# Reshaping a nanobody against a DNA repair methyltransferase

The nanobody in this tutorial covers a mostly helical surface of methylated-DNA--[protein]-cysteine S-methyltransferase from Methanosarcinales, where hydrophobic side chains lie between charged ones. Every structure and binding effect described here is computed, not measured.

Target sequence: MDERKKLNDLVRYFSGEVIDFSYYEVDLSYLSDFEQKVLLEARKIPYGSVVTYSMLAEQIGQPGAARAVGNALRKNPTLVVIPCHRVVAKNGIGGYVLGVDAKRRLLELERRGLRHKAGRTLMGGRTV

Starting nanobody: EVQLQESGGGLVQAGGSLRLSCAASGSLDLAFAVGWYRQAPGKQREVVAVIIIGSSRTYVDSVKGRFTISRDNAKNTVYLQMNSLKPEDTAVYYCNVLFDFDGVTEEWGKGTLVTVSS

Residues are numbered sequentially along each chain, without an antibody numbering scheme. Each mutant is made from the running best, initially the starting nanobody, and compared with it. Mutations are always in the nanobody.

## 1. Phe32→Leu + Ile53→Gly + Thr58→Ala + Gly103→Glu

This mutant is predicted to bind far worse, and has no reliable pose. In the starting design, Phe32 (CDR1) and Ile53 (CDR2) share the target's Phe14, while Thr58 (CDR2) rests on its Leu7. Shrinking all three probably removes too much packing.

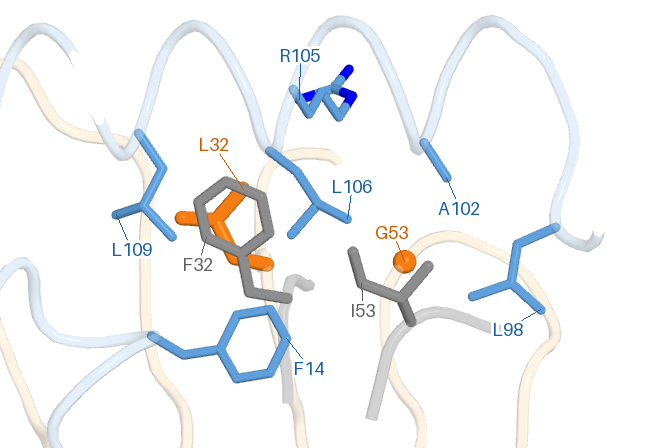
Phe32→Leu and Ile53→Gly near the target's Phe14, Arg105, Leu106 and Leu109, with old side chains gray, new ones orange and target residues blue. The close-ups each come from a single predicted structure, whose polar contacts are dashed; the discussion ignores those that don't recur across predictions.

## 2. Leu30→Glu + Phe32→Ile + Thr58→Trp + Asp100→Gln

These mutations are predicted to diminish binding sharply. Glutamine cannot keep the salt bridge from Asp100 (CDR3) to the target's Arg105, and tryptophan may crowd the target's Leu7. Without a trustworthy pose, the cause stays uncertain.

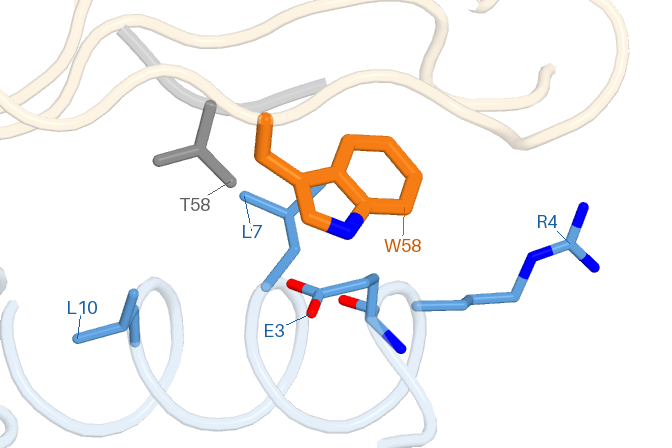
Thr58→Trp beside the target's Glu3, Arg4, Leu7 and Leu10.

## 3. Ile53→His + Asp100→Thr + Phe101→Tyr + Gly103→Asp

The combination is predicted to destabilize the complex severely, leaving its geometry uncertain. Ile53 originally lies against the target's Phe14 and Leu106, hydrophobic neighbors that may suit polar histidine poorly.

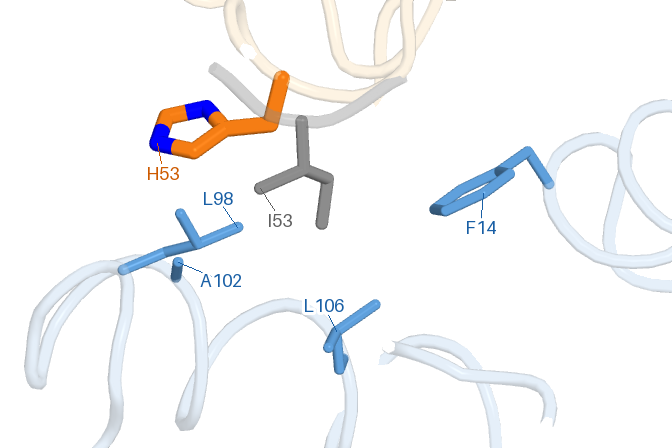
Ile53→His, overlaid on the earlier design's pose, near the target's Phe14, Leu98, Ala102 and Leu106.

## 4. Ser56→Tyr + Thr58→Leu + Leu98→Ile

This mutant is predicted to bind better and becomes the running best. Ser56 (CDR2) has no lasting contact, whereas tyrosine reaches the target's loop residues Leu79 and Leu98 and hydrogen-bonds to the Leu79 backbone. That added surface plausibly drives the gain. The nanobody's Leu58 stays on the target's Leu7, and its Ile98 (CDR3) keeps the target's Phe14 but releases Ser15.

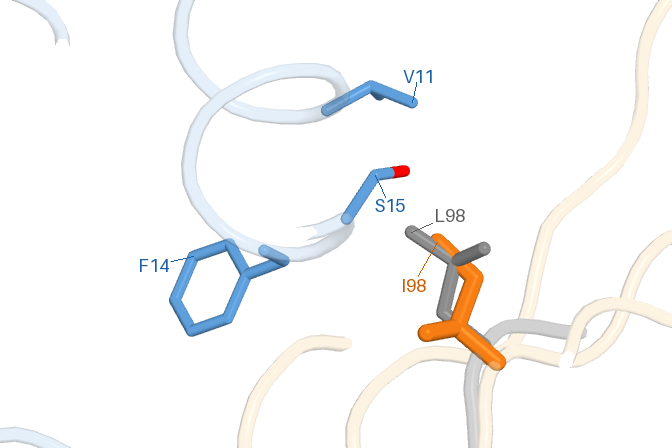
Leu98→Ile beside the target's Val11, Phe14 and Ser15.

## 5. Tyr59→Trp + Val104→Met

The pair is predicted to diminish binding. Met104 (CDR3) extends valine's contact with the target's Ser15 to Leu109, while position 59 remains peripheral. However, framework Lys64 loses its salt bridge to the target's Glu3, which may outweigh the extra packing.

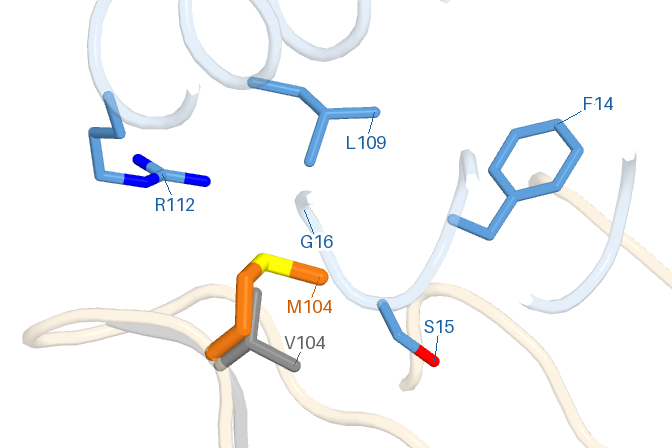
Val104→Met near the target's Phe14, Ser15, Leu109 and Arg112.

## 6. Leu30→Met + Tyr56→Phe + Leu58→Ile

This mutant is predicted to bind worse. Phe56 still covers the target's Leu79 and Leu98 but lacks the hydroxyl for the hydrogen bond. Positions 30 and 58 keep their contacts, making that bond the likeliest explanation.

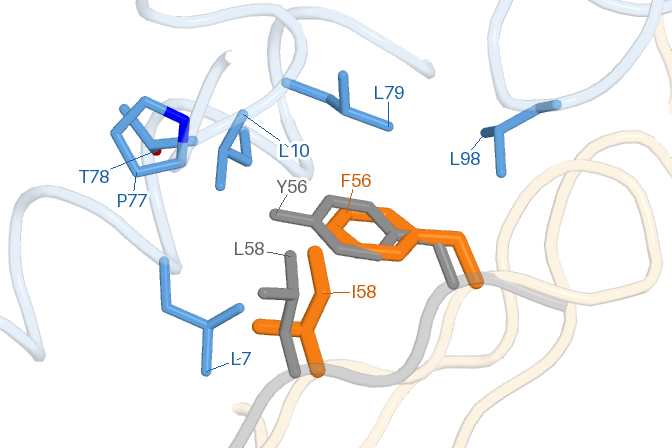
Tyr56→Phe and Leu58→Ile with the target's Leu7, Leu10, Leu79 and Leu98.

## 7. Phe32→Met + Asp100→Gln

Predicted binding is essentially unchanged, so the running best stays. Met32 loses touch with the target's Leu106 and Leu109, and Gln100 trades the bridge to its Arg105 for packing on Leu109. The nanobody's Asp102 gains a salt bridge to the target's Arg112, perhaps offsetting the losses.

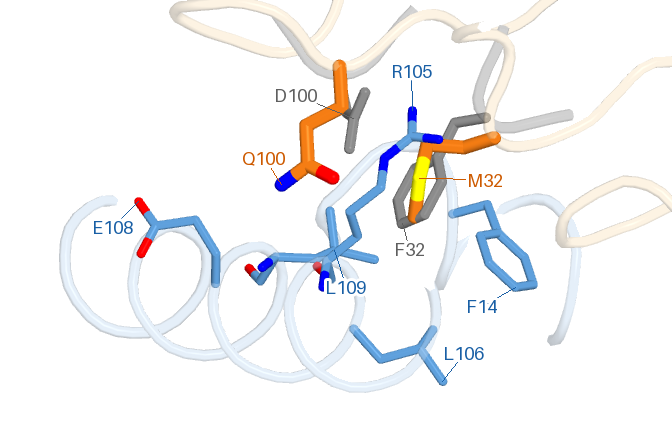
Phe32→Met and Asp100→Gln near the target's Phe14, Arg105, Leu106 and Leu109.

## 8. Leu30→Gly + Ala33→Leu + Ile53→Phe + Gly103→Glu

These mutations are predicted to boost binding greatly, and all four carry forward. Ala33 (CDR1) only grazes the target's Phe14, while leucine packs against both Val11 and Phe14. Phe53 retains isoleucine's contacts with the target's Phe14, Leu98, Ala102 and Leu106 and adds Arg105. Fuller hydrophobic packing probably helps, though no mutation is isolated. Gly30 preserves a backbone hydrogen bond to the target's Arg105, and Glu103 remains marginal.

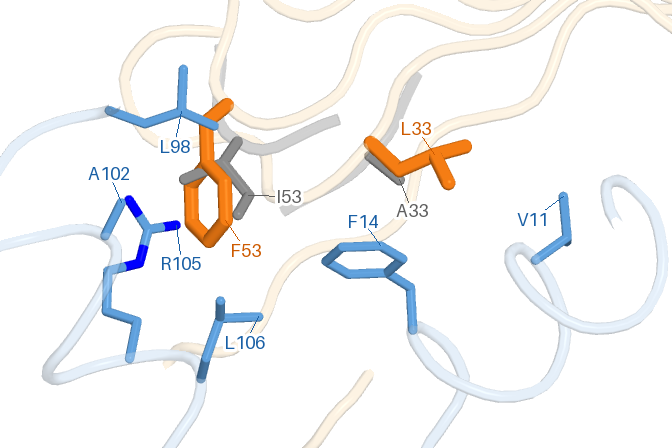
Ile53→Phe and Ala33→Leu with the target's Val11, Phe14, Ala102, Arg105 and Leu106.

## 9. Phe53→Tyr + Tyr56→Ala + Tyr59→Phe + Phe101→Met

This mutant is predicted to bind much worse. Tyr53 loses the target's Phe14, Leu98 and Leu106, perhaps because its hydroxyl is hard to bury there. Ala56 cannot reach the target's loops, and CDR3 loses its backbone hydrogen bonds to the target's Arg112.

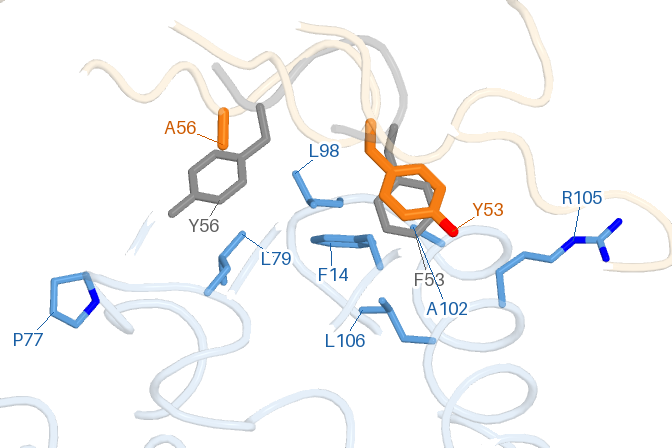
Phe53→Tyr and Tyr56→Ala near the target's Phe14, Leu79, Leu98 and Leu106.

## 10. Phe32→Tyr + Ser55→Phe + Leu58→Ile

Together these are predicted to destabilize the complex markedly. Phe55 (CDR2) gains packing on the target's Leu98, but Tyr32 loses Arg105. Backbone bonds from the nanobody's Asp100 and Asp102 to the target's Arg112 also disappear, suggesting that CDR3 shifts.

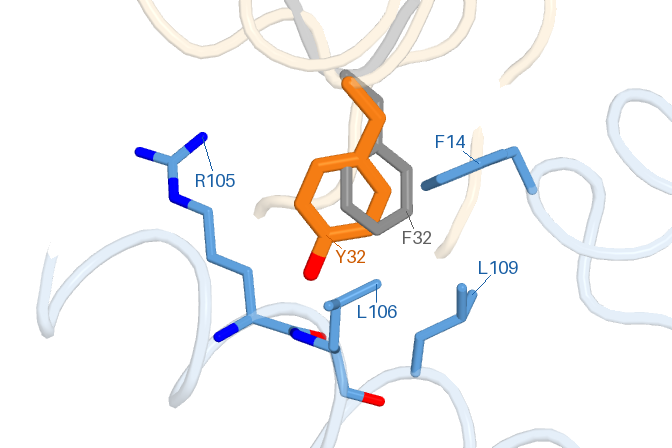
Phe32→Tyr beside the target's Phe14, Arg105, Leu106 and Leu109.

## 11. Leu33→Ile + Phe53→Trp

The double mutant is predicted to bind far worse, with no dependable pose. Both original side chains fit against the target's Phe14. Tryptophan may be too large here, or isoleucine's branching may fit poorly.

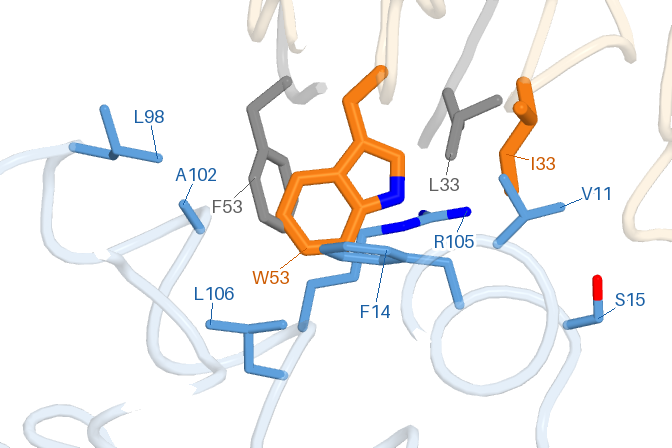
Phe53→Trp and Leu33→Ile near the target's Val11, Phe14, Ala102 and Leu106.

## 12. Ile52→Gly + Phe53→Ile + Asp102→Glu

These changes are predicted to diminish binding greatly. Gly52 (CDR2) gives up the target's Phe14, and Ile53 holds only its Ala102 and Leu106. Glu102 keeps its backbone bond, so uncovering the target's Phe14 is the probable cost.

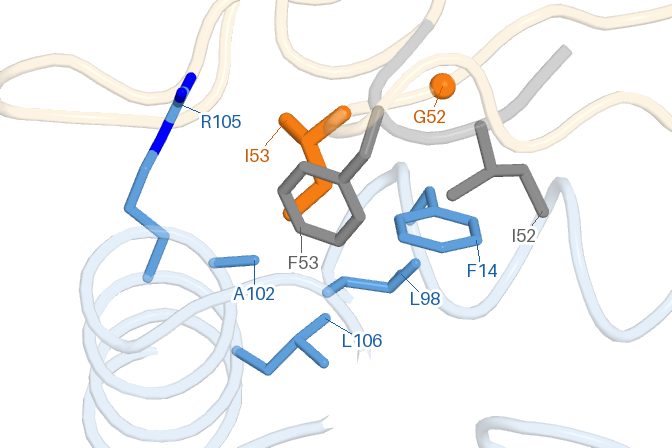
Phe53→Ile and Ile52→Gly near the target's Phe14, Ala102 and Leu106.

## 13. Ile52→Phe + Phe53→Ala + Tyr59→Lys

This mutant is predicted to bind much worse. Phe52 adds the target's Leu98 and Leu106 to isoleucine's contact with Phe14, but Ala53 scarcely reaches the target, and Lys59 stays peripheral. A neighboring ring apparently cannot replace the one at 53.

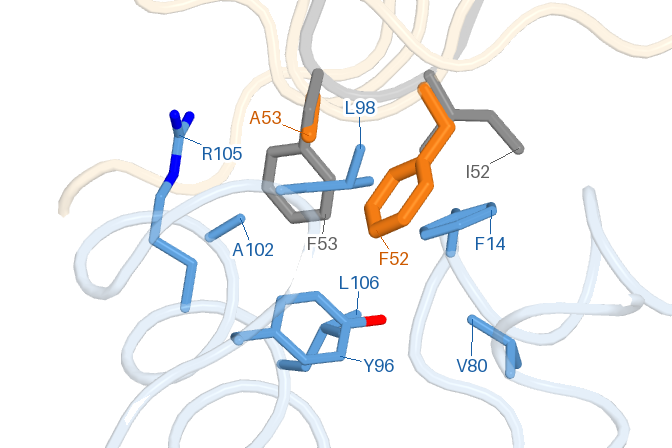
Phe53→Ala and Ile52→Phe with the target's Phe14, Leu98, Ala102 and Leu106.

## 14. Phe32→Leu + Phe53→Gly + Phe101→Tyr

The trio is predicted to destabilize the complex strongly. Gly53 makes no lasting contact, and Leu32 keeps the target's Phe14 but loses Arg105 and Leu109. Tyr101 retains its backbone bond, pointing to lost packing as the cause.

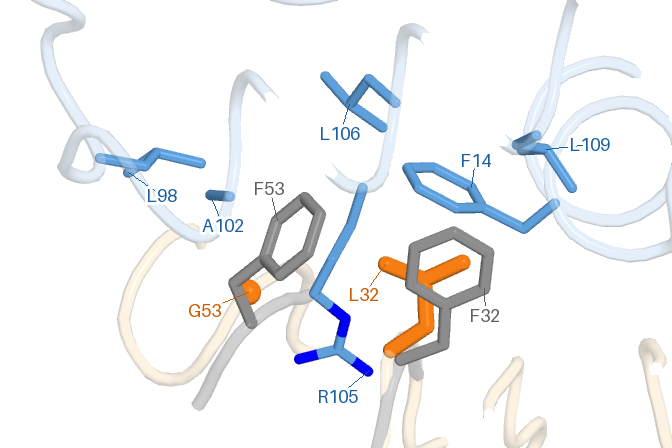
Phe32→Leu and Phe53→Gly near the target's Phe14, Arg105, Leu106 and Leu109.

## 15. Phe32→Trp + Phe101→Glu + Glu106→Asn

This mutant is predicted to bind worse. Trp32 keeps phenylalanine's partners, and Asn106 (CDR3) gains a hydrogen bond to the target's Ser15. Yet positions 100 to 102 lose their backbone bonds to the target's Arg112, and a new salt bridge from Asp100 seems not to compensate.

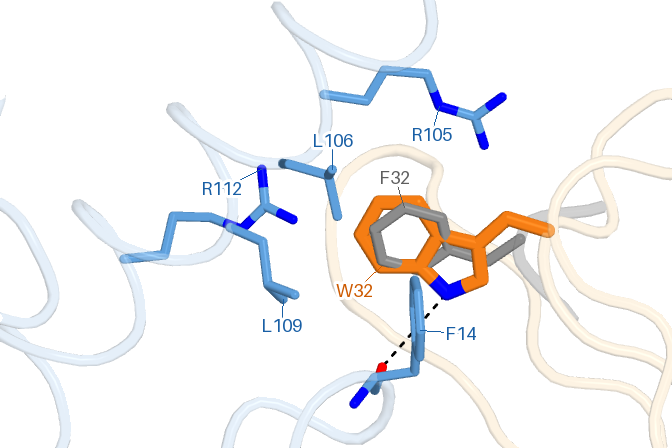
Phe32→Trp beside the target's Phe14, Arg105, Leu109 and Arg112.

## 16. Phe32→Leu + Asp100→Met

The pair is predicted to stabilize the complex, giving a new running best. Met100 gives up the salt bridge to the target's Arg105 but lies along its Arg105, Glu108, Leu109 and Arg112. Charged side chains have nonpolar stems, which flexible methionine can cover. Leu32 now keeps all of phenylalanine's contacts, so its fit probably depends on neighbors such as the nanobody's Phe53.

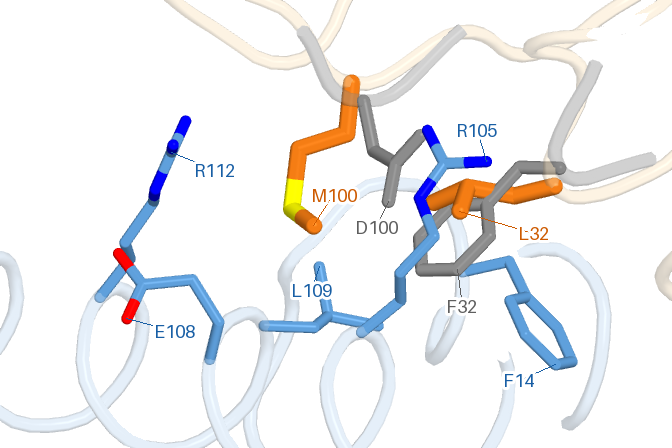
Asp100→Met and Phe32→Leu with the target's Phe14, Arg105, Glu108, Leu109 and Arg112.

## 17. Val34→Met + Phe99→Leu + Phe101→Tyr

These mutations are predicted to boost binding and are kept. Positions 34 (CDR1) and 99 (CDR3) have no lasting target contact before or after, and Tyr101 preserves the backbone bond to the target's Arg112. Backbone bonding to the target's Arg105 moves from the nanobody's Gly30 and Met100 to its Asp29. These contacts do not clearly explain the gain.

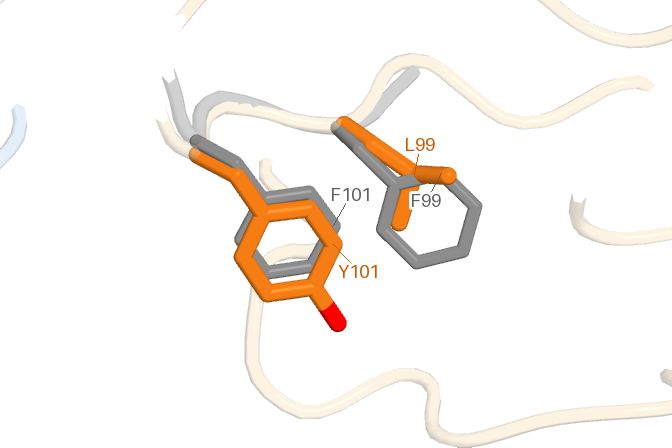
Phe101→Tyr and Phe99→Leu, with no target residue close enough to draw.

## The resulting design

Mutant 17 is the overall best, combining the mutations of mutants 4, 8, 16 and 17. It has a confidently modelled interface and is predicted to bind far better than the starting nanobody.

Final sequence: EVQLQESGGGLVQAGGSLRLSCAASGSLDGALLMGWYRQAPGKQREVVAVIIFGSYRLYVDSVKGRFTISRDNAKNTVYLQMNSLKPEDTAVYYCNVILMYDEVTEEWGKGTLVTVSS

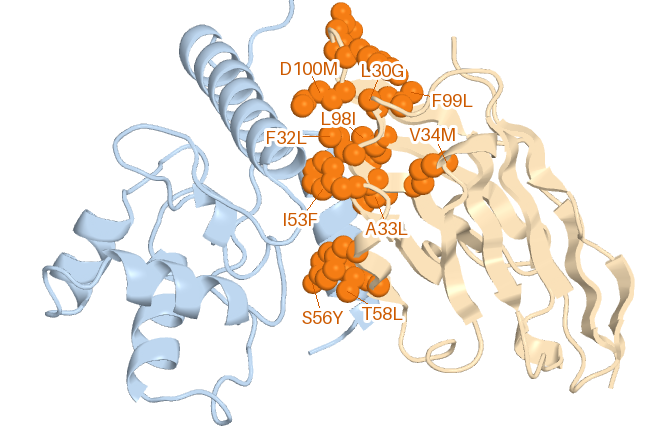
The final complex, with the target pale blue, the nanobody pale orange and side chains that differ from the start as orange spheres.

## What this target wants from a binder

The predictions favor surrounding the target's Phe14 with hydrophobic side chains: the nanobody's Leu32, Leu33, Ile52, Phe53 and Ile98. Phenylalanine looks best at 53, since every mutant replacing it is predicted to bind far worse, though always alongside other mutations.

Around that core, the predictions favor tyrosine at 56 for the target's Leu79 backbone, leucine at 58 for its Leu7, and methionine at 100 along the helix bearing its Arg105 and Leu109. The best design also keeps CDR3 backbone bonds to the target's Arg112, and salt bridges from framework Glu46 and Lys64 to the target's Arg4 and Glu3, respectively.

The computed results argue against small, polar or oversized residues at 53, against removing the hydroxyl at 56, and against gaining a peripheral contact at the expense of the bonds to the target's Arg112.